Engineer: The target is a nitroreductase family deazaflavin-dependent oxidoreductase from Actinomycetota, or possibly one domain of it: MNDQELDREEFCYVTTVGRRTGKPHTIEIWFAAHNNTLYILAGGGERADFVQNIVADPSAVVKIGEHAYRGVGRMVTEPDEAAIARVLIPTKYAHREDGLEEWAQTALPVAIDIKSQ

The starting binder is an antibody Fv: VH: DVQLQESGPSLVKPSQTLSLTCSVTGDSITSGMWSWIRKFPGNRLEYMGYVITKTYANYNPSLKSRISITRDTSKNQYYLDLNSVTTEDTATYYCANLVKNYWGQGTLVTVSA VL: DIVLTQSPATLSVTPGNSVSLSCRASQSVRDLLHWYQQKSHESPRLLIKYASRRISGIPSRFRGRGRGTRFRLSINSVETEDFGMYFCQQFGTSLSTFGGGTKLEIK

Predicted structure:
């Protein structure tokens, strides 16, 4: 699916490997798609469980609509790439909440690189 | 009070490159989604694309081989380049930020021999 | 690509009467559909965002509704300043598309 088709879905479901248990840990979270990468802004930052799971084991599975994708999670460190997440996510979810631009500057950008179908 | 102002040629010959500038005052272009939109004779609107950063722009697939949208944050300007124009590219061109509901006044560009 | 089909292409109305403009999406856009008015020699003016949310300063006679693939813009008791072009637009994080427009003209 292309970015526009992925972005029609309001949520993705990210499954990571629990860093302490080894068991699957699944969250529902906002995302924006760009060129086989899914961007996420983690409001809990480095303390969020799924972030810490990705740091320990970058393997992830992401469900978007009826499709599941294998992915590799990573923290976004390049400023220009972080800016993609910090513009796209507030834009996609502006219908739900005001003030997302300010929140996006403080939230932690996370990327999940997926294999396109 | 934010202002977007298009500038550039009003007449371009077929096969040339159409180049437009959007000058932005009252807000910074360093963040956000900065777009070009055009209106054809007959009142059809086409979203051409947007730029976010130096390395990220997104283009209408119908234009992707001919279009470039870039920015210069030091001048607070962003640009449209449309290559290999034909008479079908005659339109009023707008710079816009749809998220913030900013629109320029538009500039008519005629492509004619 | 998401195609937005507006109907009718032209709608003639006597001031004081009410009208309804249609926009249909080729695929669901949920509520991410917006309505613009454009008068001659002006930039598009946003009327309604997210299907039903009227922009500050837009008269209450303008009302949007719809979700998914079918949307309508209603104008109760059309006034002379309401004549012009009306466009629906889908917009989120990806590229936007516009409908072909409805021309609202005096009968």
């Amino acid at each position: 699916m292309n970015d526009q088709e992925l972005d029609r879905e309001e949520f993705c479901y990210v499954t990571t490997v629990g860093r302490r248990t080894g068991k699957p840990h699944t969250i529902e979270i906002w995302f924006a798609a760009h060129n086989n990468t899914l961007y996420i802004l983690a409001g809990g930052g480095e303390r969020a469980d799924f972030v810490q799971n990705i740091v320990a084991d970058p393997s992830a599975v992401v469900k978007i609509g009826e499709h599941a994708y294998r992915g590799v999670g990573r923290m976004v460190t390049e400023p220009d790439e972080a800016a993609i997440a910090r513009v796209l996510i507030p834009t996609k979810y502006a219908h739900r909440e005001d003030g997302l631009e300010e929140w996006a500057q403080t939230a932690l950008p996370v990327a999940i690189d997926i294999k396109s179908q | 009070d934010v202002q977007l102002q298009e500038s550039g040629p009003s007449l371009v010959k077929p096969s040339q490159t159409l180049s437009l500038t959007c000058s932005v005052t009252g807000d910074s272009i360093t963040s956000g989604m900065w777009s070009w939109i055009r209106k054809f004779p007959g009142n059809r609107l086409e979203y051409m694309g947007y730029v976010i950063t130096k390395t990220y722009a997104n283009y209408n697939p119908s234009l992707k081989s001919r279009i470039s949208i870039t920015r210069d944050t030091s001048k607070n300007q962003y640009y449209l380049d449309l290559n290999s124009v034909t008479t079908e590219d005659t339109a009023t061109y707008y710079c816009a930020n749809l998220v913030k509901n900013y629109w320029g006044q538009g500039t008519l560009v005629t492509v004619s021999a | 690509d998401i195609v937005l089909t507006q109907s009718p292409a032209t709608l003639s109305v006597t001031p004081g009467n009410s009208v309804s403009l249609s926009c249909r999406a080729s695929q669901s856009v949920r509520d991410l559909l917006h309505w613009y008015q454009q008068k001659s020699h002006e930039s598009p003016r946003l009327l309604i965002k997210y299907a039903s949310r009227r922009i500050s300063g837009i008269p209450s006679r303008f009302r949007g509704r719809g979700r998914g693939t079918r949307f309508r813009l209603s104008i109760n008791s059309v006034e002379t300043e309401d004549f012009g072009m009306y466009f629906c637009q889908q917009f989120g994080t990806s590229l936007s598309t516009f409908g072909g427009g409805t021309k609202l003209e005096i009968k």

Where do they meet?

Analyst: Every structure and outcome here is a computed prediction, with no laboratory measurement behind it. HC and LC mark the antibody's heavy and light chains, each numbered sequentially. The site is mostly helical. HC sits against target H34, D80, I84, V87, L88 and T91, while LC shares L88 and T91 and also covers Q4, D7, R8, E10, K92, A94 and H95.

Engineer: With that as the working design, what does HC T55S + LC Y50I do?

Analyst: Predicted affinity decreases. LC Y50, in CDR-L2, lies against target A94 and H95, whereas isoleucine reaches only H95. HC 55 also loses its faint contact with target D80. The ring's broader surface may matter, but neither swap is isolated.

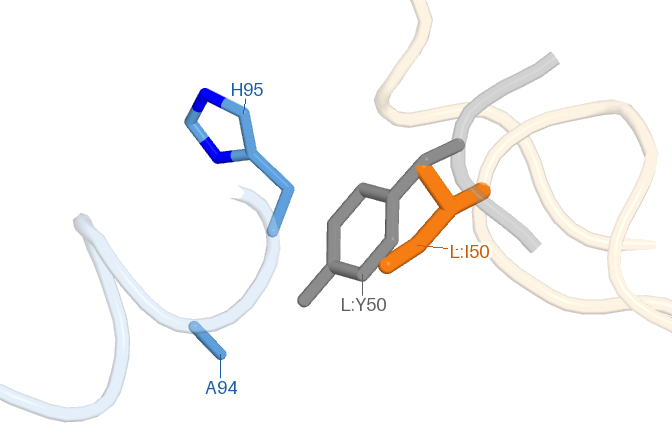
LC Y50I is shown with the old side chain gray, the new one orange, and target A94 and H95 blue. Throughout, dashed lines are the polar contacts of just the one model drawn; the discussion ignores those that don't recur across predictions.

Engineer: What about LC L32Q+G92D?

Analyst: This mutant is predicted to be neutral and is not kept. LC L32 rests on target H95, while glutamine only grazes H95 and K92. LC 92 trades a marginal contact with target T91 for one with Q4.

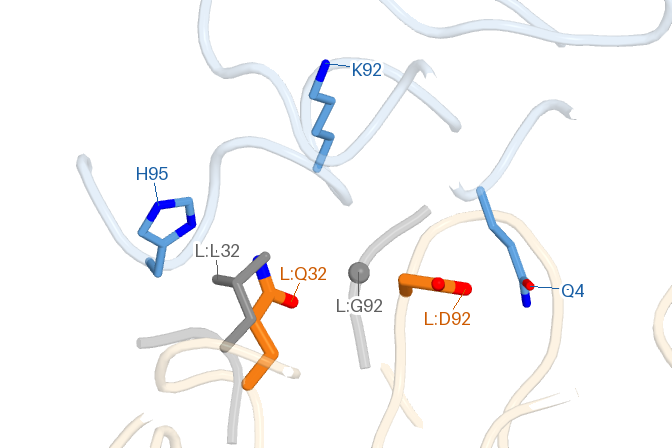
LC L32Q+G92D is shown with target Q4, K92 and H95.

Engineer: And LC R30I+D31Y, in CDR-L1?

Analyst: It is expected to be a weaker binder. LC R30 forms a salt bridge with target E10 and a hydrogen bond to the R8 backbone, and isoleucine's side chain can make neither. The new tyrosine settles against target H95, but LC Y50 loses target A94. The missing polar contacts plausibly outweigh the gain.

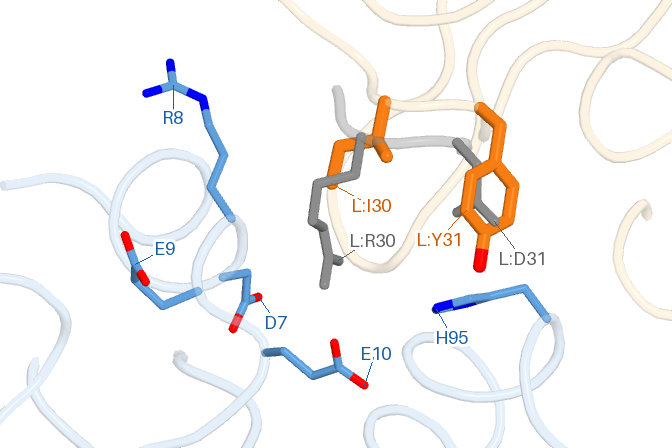
LC R30I+D31Y is shown with target R8, E10 and H95.

Engineer: How does HC M33P + LC T93I fare?

Analyst: Predicted affinity decreases sharply. In the working design, HC M33 skims target V87, L88 and T91, while LC T93 hydrogen-bonds to target D7 and touches L88, T91 and K92. The mutant cannot be placed reliably, so its contacts are unknown. Proline might distort CDR-H1, though either swap could be responsible.

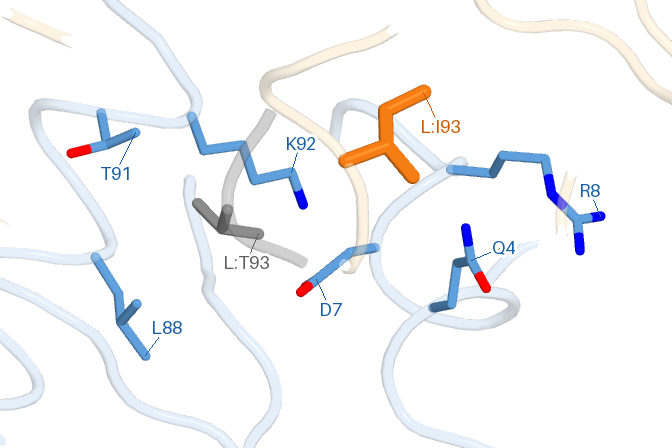
LC T93I is laid onto the working design's pose near target D7, L88, T91 and K92.

Engineer: What happens with LC L32S+S94N?

Analyst: Predicted affinity stays about level, so the working design stands. LC 32 lets go of target H95 and LC 94 of target Q4, while HC Y56 picks up target L88. Either the lost contacts are minor or the new one offsets them.

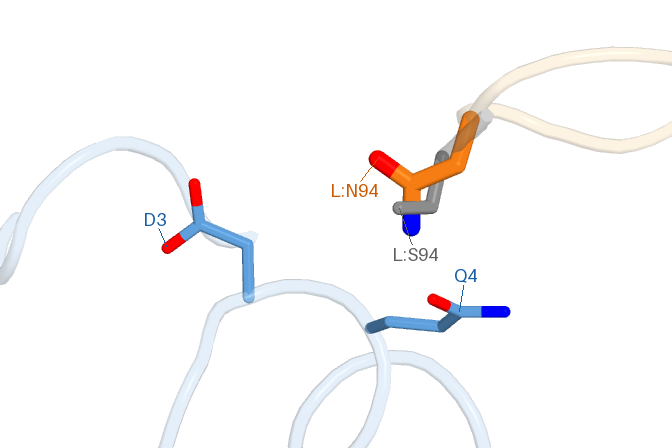
LC S94N is shown with target D3 and Q4.

Engineer: And HC Y56Q + LC L32K?

Analyst: The pair is predicted to be strongly deleterious. It removes a tyrosine that hydrogen-bonds to target H34 and leans on H34 and I84, plus the leucine against H95. No dependable pose emerges. Glutamine may suit the nonpolar I84 poorly, or lysine's charge may be unwelcome near target K92.

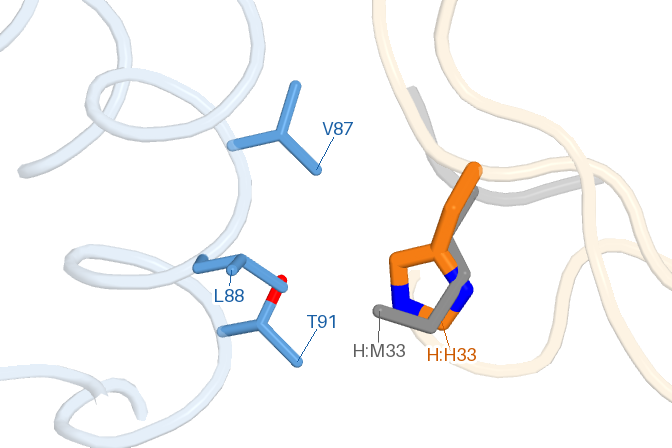
HC M33H is shown with target V87, L88 and T91.

Engineer: Before HC Y56Q + LC L32K in the order of mutants comes HC M33H + LC R53L. How does that fare?

Analyst: It is expected to be a much weaker binder. Leucine cannot supply LC R53's hydrogen bond to the target H95 backbone, and histidine puts a polar ring where HC M33 skims target V87, L88 and T91. Either could hurt, but the pose is too uncertain to say. Neither this pair nor HC Y56Q + LC L32K is kept.

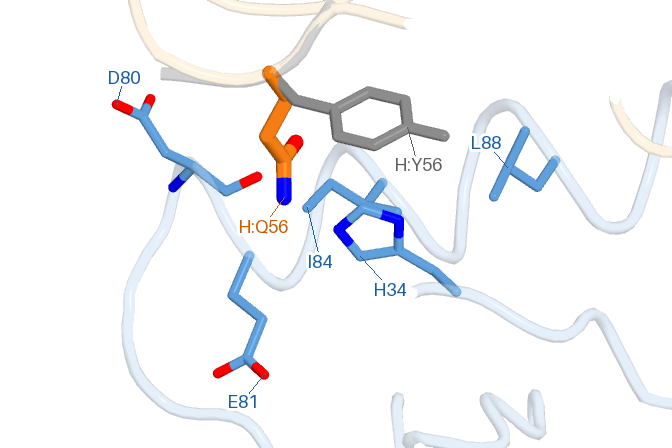
HC Y56Q is laid onto the working design's pose near target H34 and I84.

Engineer: What about HC T53W+K54R + LC R30K?

Analyst: These are predicted to diminish binding greatly. HC T53 sits against target D80, HC K54 brushes it, and LC R30 pairs with target E10. The mutant has no trustworthy pose. Tryptophan may be too bulky here, and lysine may not reproduce LC R30's hydrogen-bond geometry.

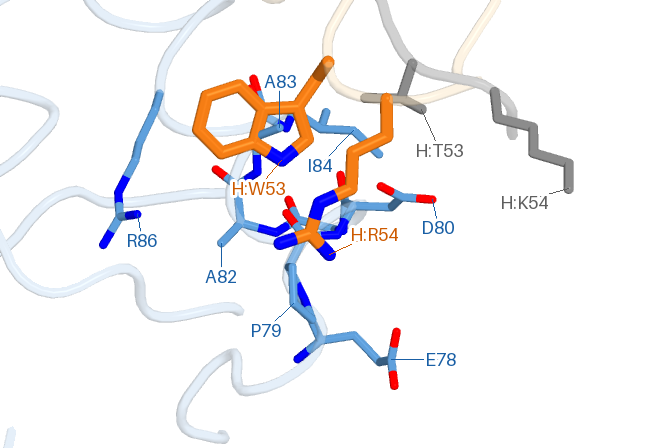
HC T53W+K54R is laid onto the working design's pose near target D80, A83 and I84.

Engineer: And HC V99I + LC T93I?

Analyst: Predicted affinity decreases. HC 99, in CDR-H3, still touches target T91. LC 93 loses its hydrogen bond to target D7 and leaves L88, T91 and K92 to lie against D7 and R8. The salt bridge from LC R30 to target E10 also disappears, suggesting an unfavorable shift in LC's seating.

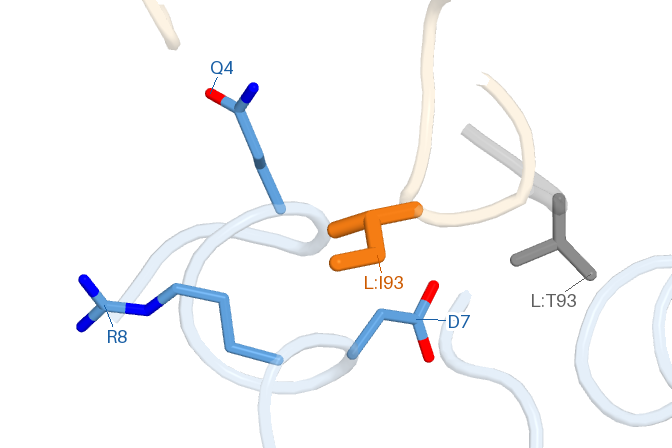
LC T93I is shown near target Q4, D7 and R8, with the old binder laid onto the new pose.

Engineer: What does HC V99I + LC S28G+D31G do?

Analyst: It is predicted to be deleterious. HC 99 loosens its hold on target T91, only grazing it and E101. LC 28 still brushes target R8, LC 31 loses its faint touch on H95, and LC R30 gains contact with R8. HC V99I is shared by two weaker predictions, although the glycines could also make CDR-L1 too flexible.

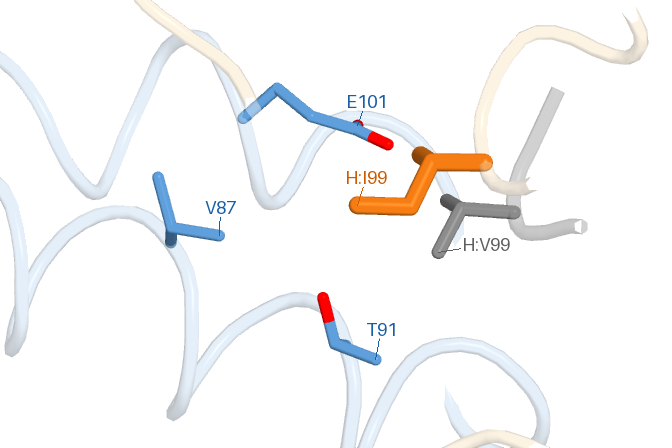
HC V99I is shown with target V87, T91 and E101.

Engineer: How about HC T53S+N101G + LC T93I?

Analyst: This is predicted to boost binding and becomes the working design. HC S53 stays against target D80, and HC 101 has no lasting contact before or after. LC I93 gives up the hydrogen bond to target D7 and contact with T91, but nestles against D7, L88 and K92. Since LC T93I also appears in two mutants predicted to be weaker, its effect may depend on its companions. The contacts alone do not explain the gain.

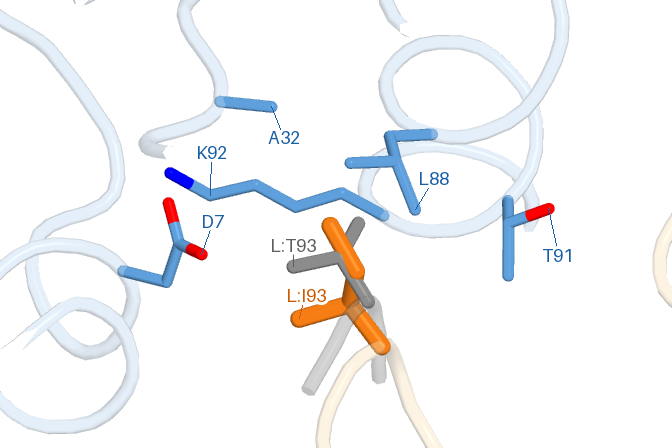
LC T93I is shown with target D7, A32, L88, T91 and K92.

Engineer: From there, what does LC G92S+L95M do in CDR-L3?

Analyst: Predicted affinity increases, and both swaps carry forward. LC 92 loses faint contacts with target T91 and K92, while LC 95, previously unengaged, gains a backbone hydrogen bond to target Q4. HC Y50 now meets target L88, LC I2 meets R8, and LC I93 meets A32. The benefit may come from a better overall fit.

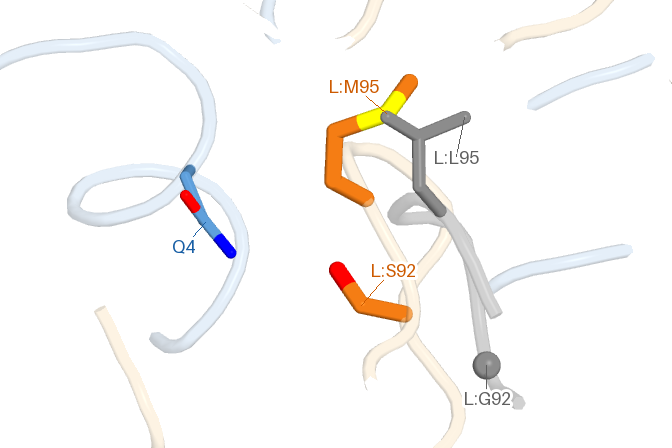
LC G92S+L95M is shown with target Q4.

Engineer: And HC S31I + LC Y50F?

Analyst: The pair is predicted to be neutral and is set aside. Phenylalanine keeps tyrosine's contacts with target A94 and H95, suggesting that the ring matters more than the hydroxyl. HC 31 newly grazes target V87 and Q105, while LC I2 loses target R8 and LC M95 loses its bond to Q4.

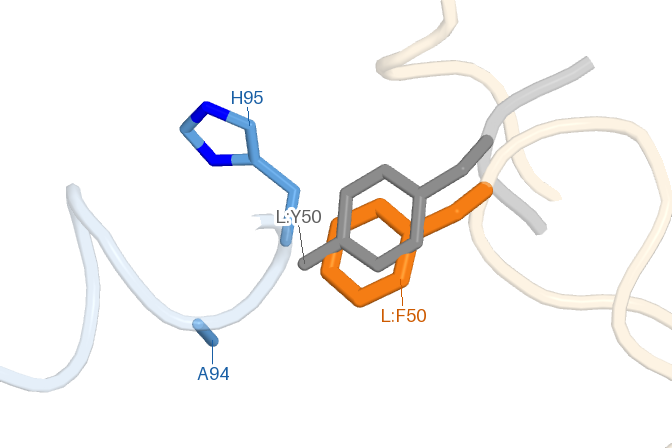
LC Y50F is shown with target A94 and H95.

Engineer: What about HC Y56V+V99Q?

Analyst: It is expected to be a stronger binder and becomes the working design. Tyrosine at HC 56 touches target H34, D80, E81 and I84, whereas valine keeps only I84. HC Q99 presses against target T91, which valine only grazes at this stage. HC I52 loses target L88, and LC S94 and M95 lose hydrogen bonds to target Q4. Glutamine's longer, unbranched side chain may fit better, but with these losses the contacts give only a partial explanation.

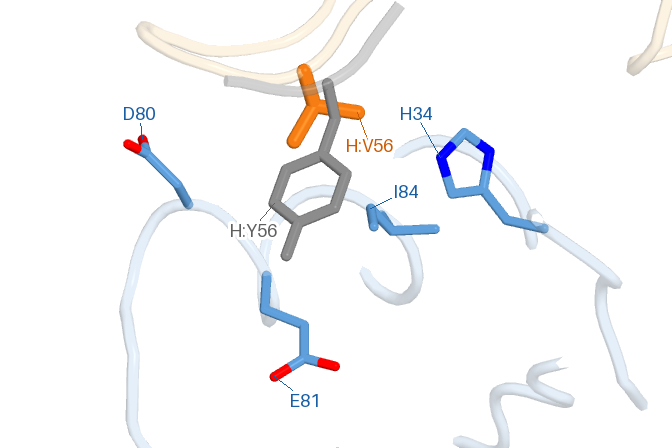
HC Y56V is shown with target H34, D80, E81 and I84.

Engineer: And HC Y50F+V56I + LC I93F?

Analyst: Predicted affinity decreases steeply, so none is kept. Beforehand, HC Y50 touches target L88, HC V56 touches I84, and LC I93 fits among D7, A32, L88, T91 and K92. Afterward, no reliable placement is found. Phenylalanine may overfill the space at LC 93, but the other swaps could contribute.

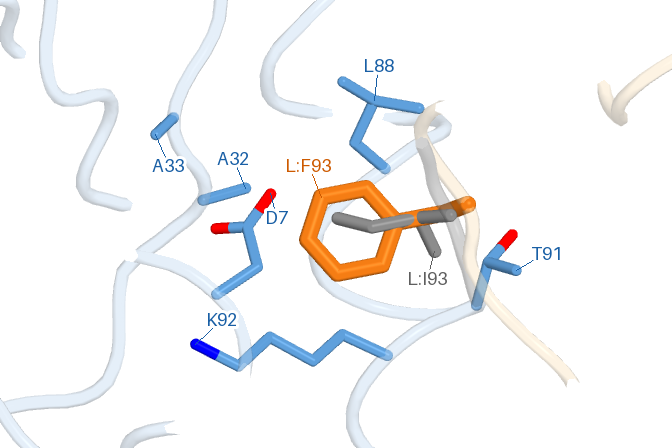
LC I93F is laid onto the working design's pose near target D7, A32, L88, T91 and K92.

Engineer: Which design comes out best overall?

Analyst: The one with HC T53S+Y56V+V99Q+N101G + LC G92S+T93I+L95M. Its interface is modelled with confidence, and it is expected to be a far stronger binder than the start. Its sequence is: VH: DVQLQESGPSLVKPSQTLSLTCSVTGDSITSGMWSWIRKFPGNRLEYMGYVISKTVANYNPSLKSRISITRDTSKNQYYLDLNSVTTEDTATYYCANLQKGYWGQGTLVTVSA VL: DIVLTQSPATLSVTPGNSVSLSCRASQSVRDLLHWYQQKSHESPRLLIKYASRRISGIPSRFRGRGRGTRFRLSINSVETEDFGMYFCQQFSISMSTFGGGTKLEIK

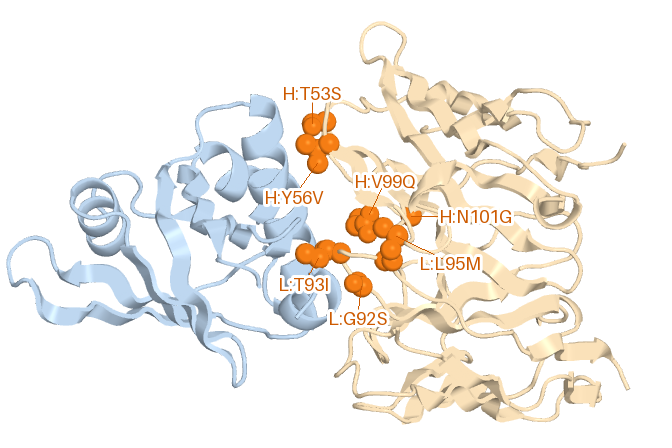
The final complex shows the target in pale blue, the binder in pale orange, and side chains that differ from the start as orange spheres.

Engineer: So what does this target want from a binder?

Analyst: The predictions favor mostly nonpolar cover for target I84, V87, L88 and T91, supplied by HC M33, Y50, I52 and V56 and LC F91 and I93, with HC Q99 also on T91. Around that patch they favor polar partners: small HC S53 and T55 and the HC K54 backbone at target D80, LC R30 at target E10, and LC R53 at the target H95 backbone. An aromatic ring at LC 50 appears to suit target A94 and H95, while LC 32 and 94 tolerate some uncharged polar replacements.

They disfavor mutants that replace either of those arginines, put proline or histidine at HC 33 or isoleucine at HC 99, or bring large rings to HC 53 or LC 93. At HC 56, valine fares better than glutamine or isoleucine. Because every mutant combines swaps, each single-position preference remains an inference.